# Side-chain changes in a minibinder against a Helicobacter periplasmic protein

The starting design was a 69-residue minibinder that laid its β-strands against a strand-rich surface of a periplasmic protein from Helicobacter. All structures and binding effects described here were computed, not measured.

Target sequence: MNRMNKNCLLIFLLLASLIAREKDASSNLFDLIDKGINREQELKEQEQKTRLKLAQSPLVALEIVPQETPYLEWQGARESYYLKVSAVVESVVILKIDINQGRSCSLYPTPKSVSLVRNQSVAYEILCENQPLWIEVSTNLGKRTFQF

Starting binder sequence: MEEYTYKLNENHYAIIVTLKEGDKVRFYLFIYSKDSDFYLKIAEASSSEEGKKAIMEVFEKIVEEFKKQ

A model of the two together, with the target as the first chain:
Amino acid sequence: MNRMNKNCLLIFLLLASLIAREKDASSNLFDLIDKGINREQELKEQEQKTRLKLAQSPLVALEIVPQETPYLEWQGARESYYLKVSAVVESVVILKIDINQGRSCSLYPTPKSVSLVRNQSVAYEILCENQPLWIEVSTNLGKRTFQF
Amino acid sequence: MEEYTYKLNENHYAIIVTLKEGDKVRFYLFIYSKDSDFYLKIAEASSSEEGKKAIMEVFEKIVEEFKKQ
């Protein structure tokens, strides 16, 4: 901790946790980070905003989840977002996810076919500047479109 | 999208992603954990040479830290 400046602090903490397997820091650093970003505070923020733009029919639910990106000195801190896709039916196969027709936005890692059971989720980083999002999810049970 | 992947150890990879967004080129640095199947975005940069140098500097520090293991 003391041997690193603030820009390296997050990297050091992440690396130390992964290597040392600290119980206090978490036995699963990446899972902790993901859950920490989605913590109760985030859920309460989502409540007031909304989950209004729900899926029209219950196959999947999509959430745009904010997170903070570690800061580099040449670039200021930036808020970023990831897409969380959850199954709301007993079973569904996600075949394809398109974001803004592949223009100016990308999902990372690139979505691949995945089977989900109720309440299982997959997550993708949204790589683009802030802009309206049009997301099309193609499944074995139908196609759904979401706007944010 | 272009990726450069570097193996840090048996379970971790550093990944530099280059993405063209309209007229801009952006660089992203991820650490991927194989056991967790999770991508952690460590840093990003916009613009060309200065941003690339900054991303590469962080990448090199990460590689060096993993060698100390």
């Amino acid at each position: 901790m003391n041997r690193m400046n603030k820009n390296c602090l997050l990297i050091f903490l992440l690396l130390a946790s992964l290597i040392a397997r600290e119980k206090d820091a978490s036995s699963n650093l990446f899972d902790l980070i993901d859950k920490g970003i989605n913590r109760e505070q985030e859920l309460k923020e989502q409540e007031q905003k909304t989950r209004l733009k729900l899926a029209q029919s219950p196959l999947v639910a999509l959430e745009i989840v904010p997170q903070e990106t570690p800061y580099l000195e040449w670039q200021g801190a930036r808020e970023s977002y990831y897409l969380k896709v959850s199954a709301v039916v007993e079973s569904v196969v996600i075949l394809k996810i398109d974001i803004n027709q592949g223009r100016s936005c990308s999902l990372y890692p690139t979505p691949k076919s995945v089977s989900l059971v109720r309440n299982q989720s997959v997550a993708y980083e949204i790589l683009c500047e802030n802009q309206p999002l049009w997301i099309e999810v193609s499944t074995n049970l139908g196609k759904r479109t979401f706007q944010f | 999208m272009e990726e450069y992947t570097y193996k840090l150890n048996e379970n971790h990879y550093a990944i530099i992603v280059t993405l063209k967004e309209g007229d801009k080129v952006r660089f992203y640095l991820f650490i991927y954990s194989k056991d967790s199947d999770f991508y952690l975005k460590i840093a990003e940069a916009s613009s060309s040479e200065e941003g690339k140098k900054a991303i590469m500097e962080v990448f090199e520090k990460i590689v060096e830290e993993f060698k100390k293991q």

Binder residues M1, E3, V17, F30 and Y39 gathered around target Y108, with E3 hydrogen bonding to it. Binder L19 and Y28 covered target L127, while binder A43, I55 and V58 met target L72. Salt bridges joined binder K41 to target E125, binder E44 to target R78, and binder K24 and R26 to target E129. Like charges also lay close together, with binder E21 near target E129 and binder R26 near target R78.

## K41->Y

Predicted binding was reduced by K41->Y relative to the starting design. In the binder's fourth strand, K41 had rested against target T69 and paired with target E125. The mutant could not be placed reliably, plausibly because a bulky, neutral ring cannot replace that salt bridge.

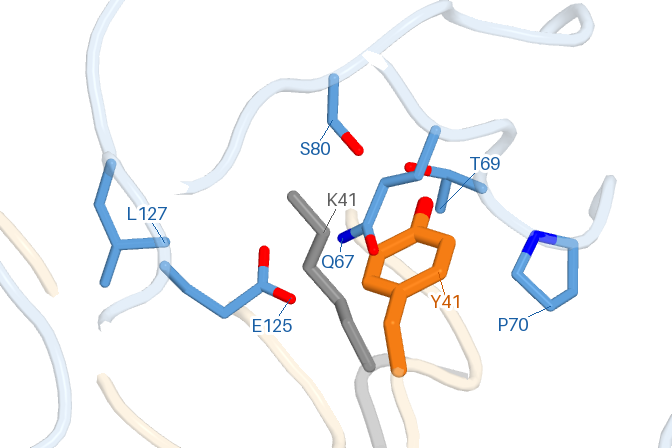
K41->Y overlaid on the earlier pose near target T69, S80 and E125, with the old side chain gray, the new one orange and target residues blue. Each close-up shows one of several predicted models, with close polar atoms joined by dashes; the text counts only contacts that most of the models share.

## E21->P

E21->P left predicted binding essentially unchanged and was not kept. Proline removed the second-strand charge near target E129, touched target L127 and made a backbone hydrogen bond with target C105. The binder shifted and gained other contacts, but its M1 and E3 lost hold of target Y108, so gains and losses may have cancelled.

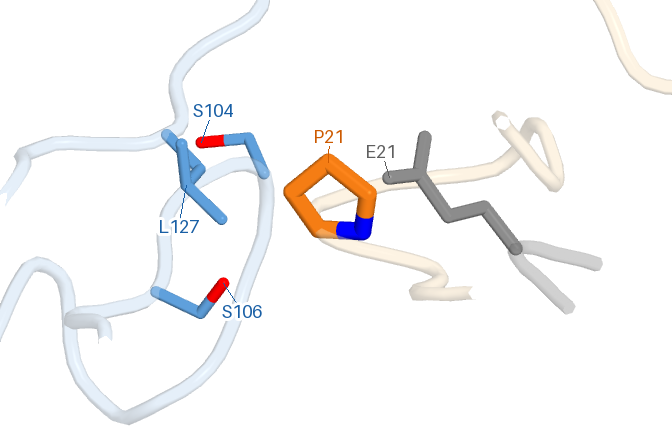
E21->P near target S104, S106 and L127, with the old binder overlaid on the new pose.

## E44->H/F59->K

The E44->H/F59->K mutant was predicted to bind worse than the starting design. Binder E44, in the fourth strand, had paired with target R78, whereas F59 in the binder's helix had no consistent target contact. No dependable pose emerged, and either the lost salt bridge or a disturbed helix could have been responsible.

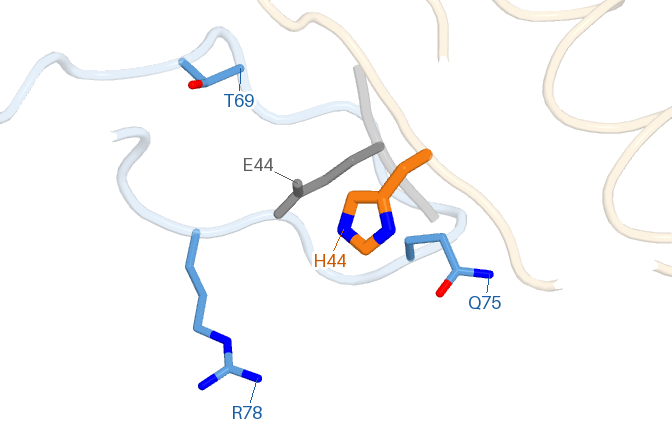
E44->H with target T69, Q75 and R78.

## E44->T

E44->T also scored below the starting design, and its placement was uncertain. Threonine generally suits strands, but it is short and neutral, which suggested that the reach and charge of glutamate toward target R78 mattered.

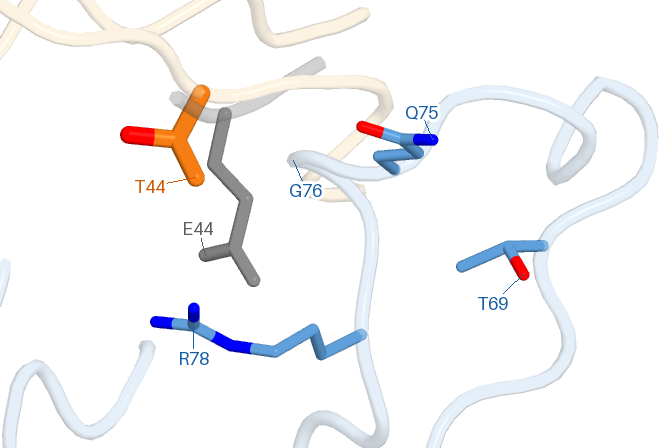
E44->T with target T69, Q75, G76 and R78.

## E21->M

Predicted binding improved with E21->M, and this mutant became the best design so far. In a shifted pose, methionine lay against target C128 and E129, where glutamate had faced a like charge. Because proline had also removed the charge without benefit, the gain probably depended on the flexible nonpolar side chain as well, or on preserving the contacts with target Y108.

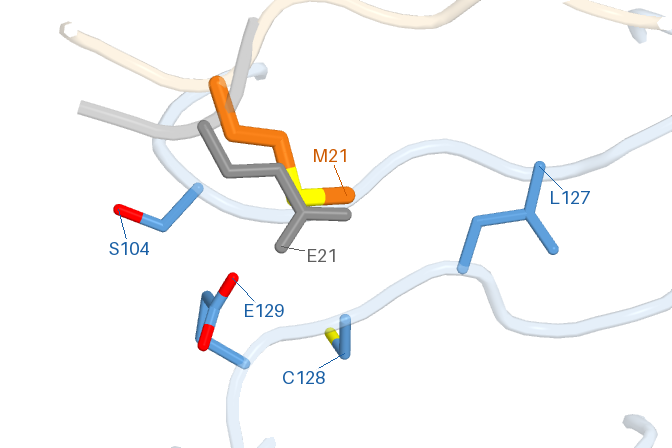
E21->M with target S104, L127, C128 and E129.

## E44->L

E44->L sharply decreased predicted affinity relative to the best design so far. In that design, binder E44 touched target Y71 and still paired with target R78. Leucine offers similar bulk without the charge, which may explain why the mutant found no convincing pose.

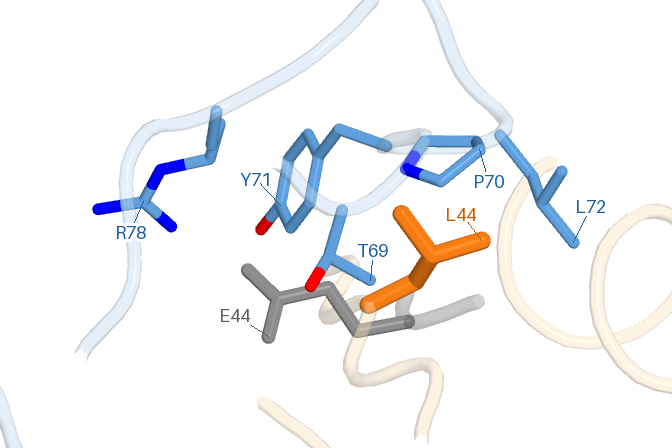
E44->L overlaid on the earlier pose near target Y71, L72 and R78.

## Y28->L/L40->K

The Y28->L/L40->K mutant was predicted to bind better, and both mutations were carried forward alongside E21->M. In the third strand, leucine kept the contact with target L127, while the fourth-strand lysine grazed target Q67 from a previously unengaged position. As the pose shifted, binder F38 reached target Y82 and A123, the backbone of binder S46 bonded to target E73, and binder L19 left target S106. Neither mutation was tested alone, so the credit could not be assigned.

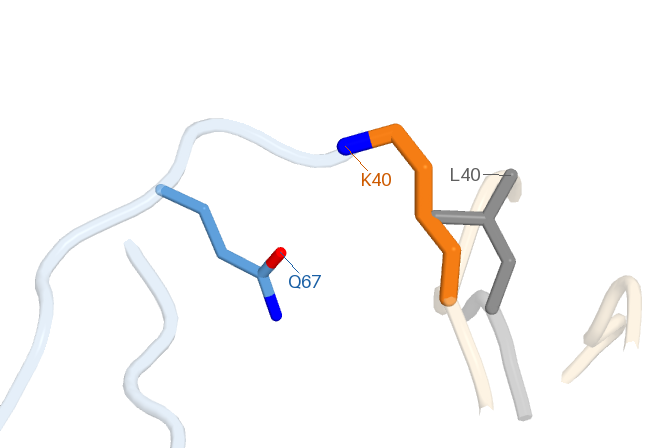
L40->K with target Q67.

## A43->I

A43->I was computed to be strongly unfavorable. The small fourth-strand alanine had sat against target L72. Branched isoleucine may have crowded this spot, although the mutant gave no trustworthy pose in which to check.

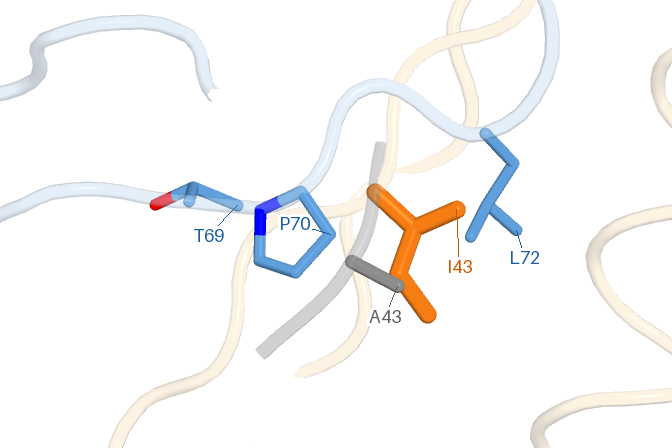
A43->I overlaid on the earlier pose near target T69, P70 and L72.

## E3->W/I42->L

E3->W/I42->L scored far below the best design so far. Binder E3, in the first strand, had hydrogen bonded to target Y108, while I42 in the fourth only brushed target T69 and P70. Loss of the hydrogen bond was a plausible cause, but the mutant's placement was unresolved and the two effects could not be separated here.

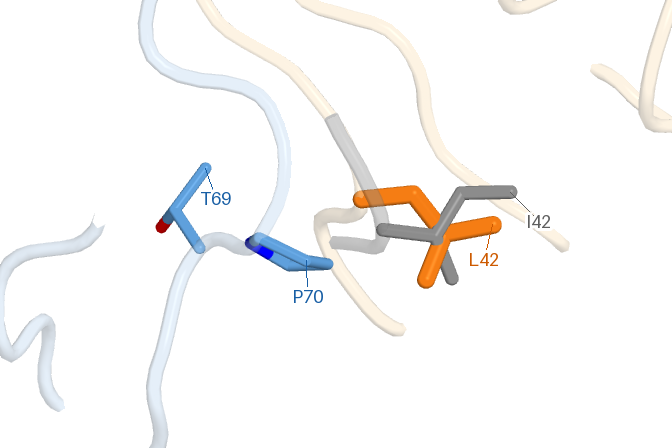
I42->L with target T69 and P70.

## F38->I

Predicted affinity decreased with F38->I. The fourth-strand phenylalanine had lain against target Y82 and A123, whereas isoleucine made no lasting target contact. This patch appeared to need the reach and broad face of the ring.

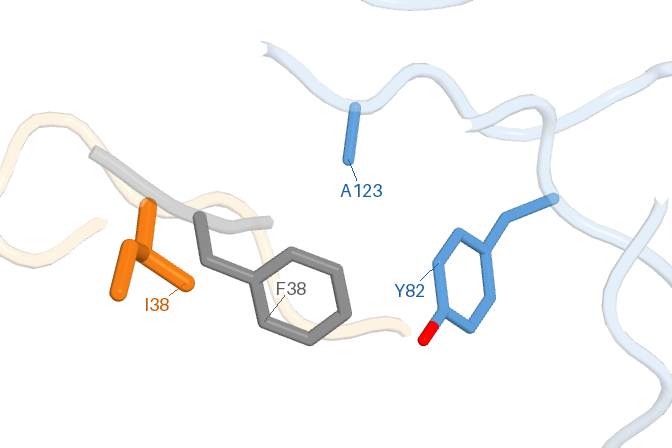
F38->I with target Y82 and A123.

## E44->Y

Predicted binding was greatly reduced by E44->Y. Binder E44 had by then added backbone hydrogen bonds with target P70 and L72 to its contacts with target Y71 and R78. Like the other replacements here, tyrosine yielded no reliable pose, consistent with a preference for an acidic side chain.

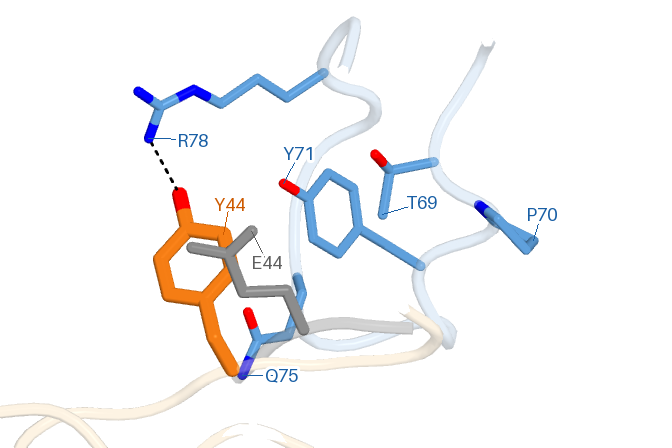
E44->Y with target P70, Y71 and R78.

## K41->R

The K41->R mutant was predicted to bind worse. Arginine kept the salt bridge with target E125 and the contact with target T69, but traded close packing against E125 for contact with target S80. Charge alone was apparently insufficient, and the slimmer lysine may have fitted better than either arginine or tyrosine.

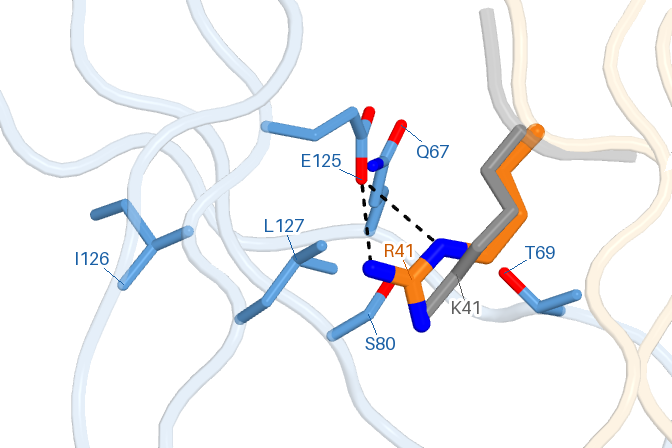
K41->R with target T69, S80 and E125.

## E3->W

On its own, E3->W was computed to be highly unfavorable. It removed the carboxylate that had hydrogen bonded to target Y108, and the binder could no longer be positioned with confidence. This mutation was therefore enough to account for the decline of E3->W/I42->L, leaving the effect of I42->L unknown.

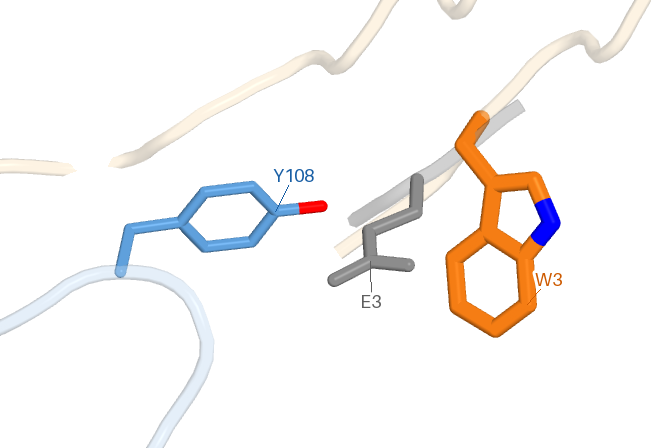
E3->W with target Y108.

## S46->A

S46->A scored below the best design so far. This fourth-strand serine had hydrogen bonded to target E73 through both backbone and side chain, and alanine, which lacks the hydroxyl, kept neither bond. In the shifted pose, binder M21 reached target L127, but binder A43 left target L72, and binder E44 lost its bond to target P70 and its contact with target Y71.

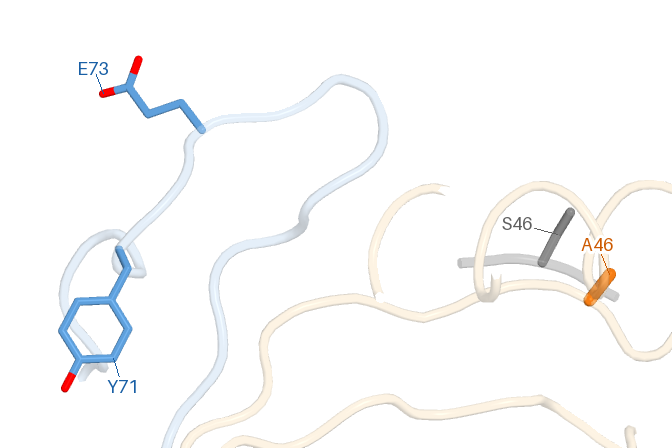
S46->A with target Y71 and E73.

## E3->I

Predicted affinity decreased steeply with E3->I, and no well-defined pose remained. The isoleucine side chain cannot hydrogen bond to target Y108. Together with the tryptophan result, this suggested that nonpolar bulk was no substitute for an acceptor facing the tyrosine hydroxyl.

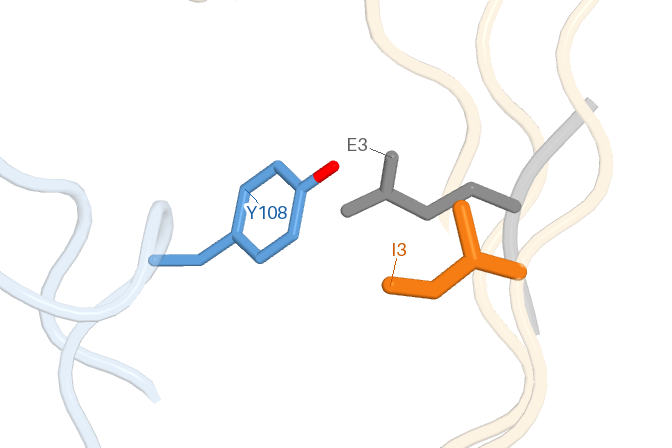
E3->I with target Y108.

## S46->K

S46->K was computed to be unfavorable. Lysine retained the backbone hydrogen bond to target E73 but lost the side-chain one. The binder moved, its I42 and E44 forming backbone bonds with target Y71, while the same contacts elsewhere were lost as with alanine. Both replacements implied that the serine hydroxyl helped hold this strand in place.

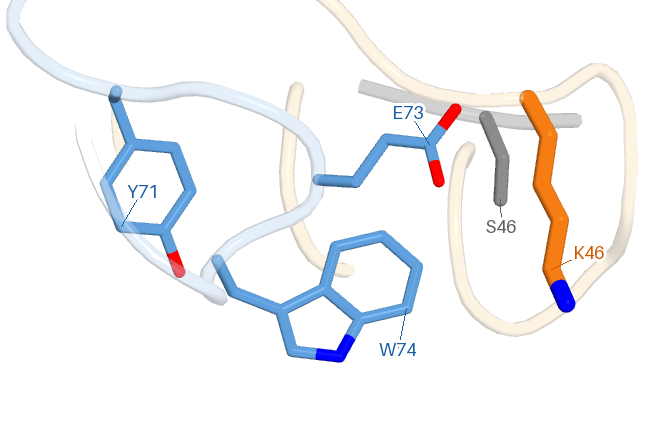
S46->K with target Y71, E73 and W74.

## F30->V/I42->Y

Predicted binding was reduced in the F30->V/I42->Y mutant. In the third strand, valine still touched target Y108 but no longer reached target E125, and binder K41 exchanged its salt bridge with E125 for a backbone hydrogen bond. Binder Y42, like isoleucine before it, only skimmed target T69 and P70. The contacts pointed toward position 30, although neither mutation was isolated.

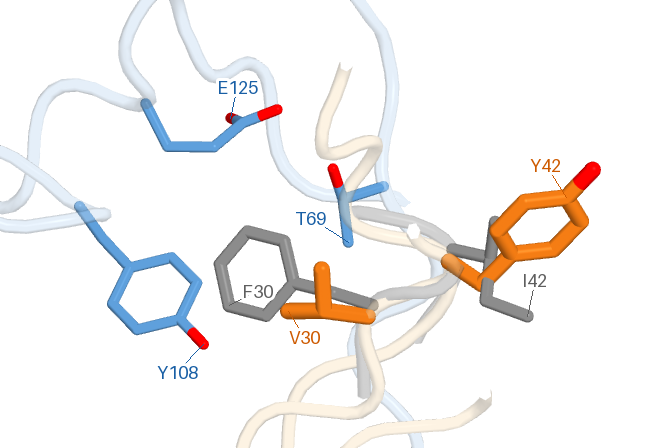
F30->V/I42->Y with target T69, Y108 and E125.

## F30->Y

F30->Y greatly improved predicted binding and was kept. The ring stayed against target Y108, and the added hydroxyl allowed a hydrogen bond to target E125, which probably suited a site with an aromatic residue beside an acidic one. Binder M21 also reached target S104, the backbone of binder Y39 bonded to target Y82, and binder K40 bonded to the backbone of target E68. Binder E44 lost its backbone bonds with target P70 and L72.

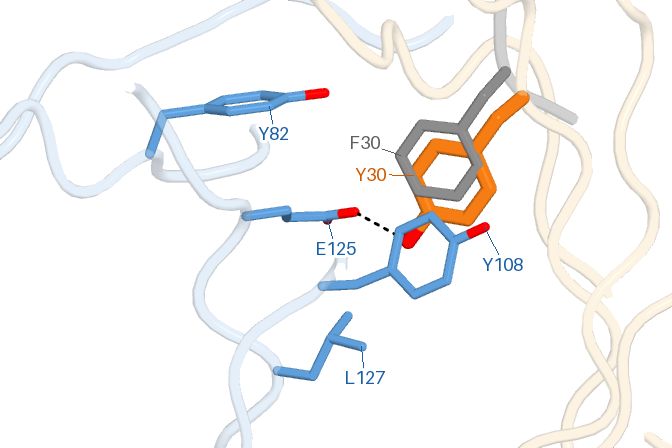
F30->Y with target Y82, Y108, E125 and L127.

## E21->M/Y28->L/F30->Y/L40->K

The best design overall carried E21->M/Y28->L/F30->Y/L40->K. It was predicted to bind far better than the starting design, with a confidently modelled interface.

Final binder sequence: MEEYTYKLNENHYAIIVTLKMGDKVRFLLYIYSKDSDFYKKIAEASSSEEGKKAIMEVFEKIVEEFKKQ

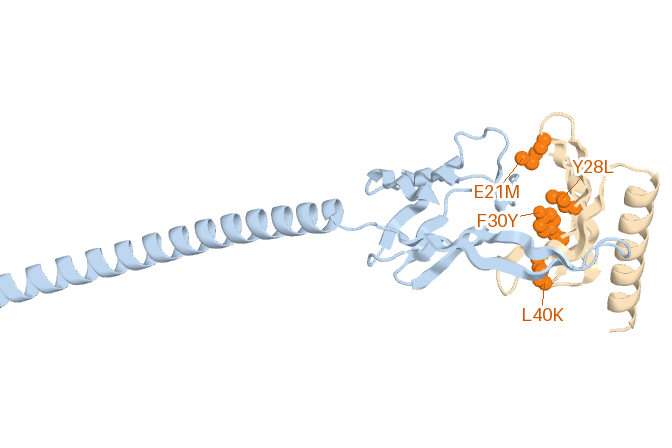
The final complex, with the target pale blue, the binder pale orange and side chains that differ from the start as orange spheres.

## What the predictions favored

The modelled interface centered on target Y108, E125, L127 and Y82. Around target Y108, the predictions favored a hydrogen-bonding glutamate at binder position 3, accompanied by binder M1, V17 and Y39. Target E125 was best served by lysine at binder position 41 and tyrosine at 30, whose ring also met Y108. Nonpolar binder L19, M21 and L28 covered target L127, and aromatic binder F38 covered target Y82 and A123. Binder K40, introduced only together with L28, hydrogen bonded to target Q67 and E68.

Further along the binder's fourth strand, the predictions favored a small alanine at 43, glutamate at 44 and serine at 46. These preferences came from earlier designs, and of their contacts only that between binder E44 and target Y71 was evident in the final model.

The changes to avoid were those predicted to be unfavorable: replacing binder E3 or E44 with uncharged side chains, enlarging A43 or K41, or removing the ring of F38 or the hydroxyl of S46.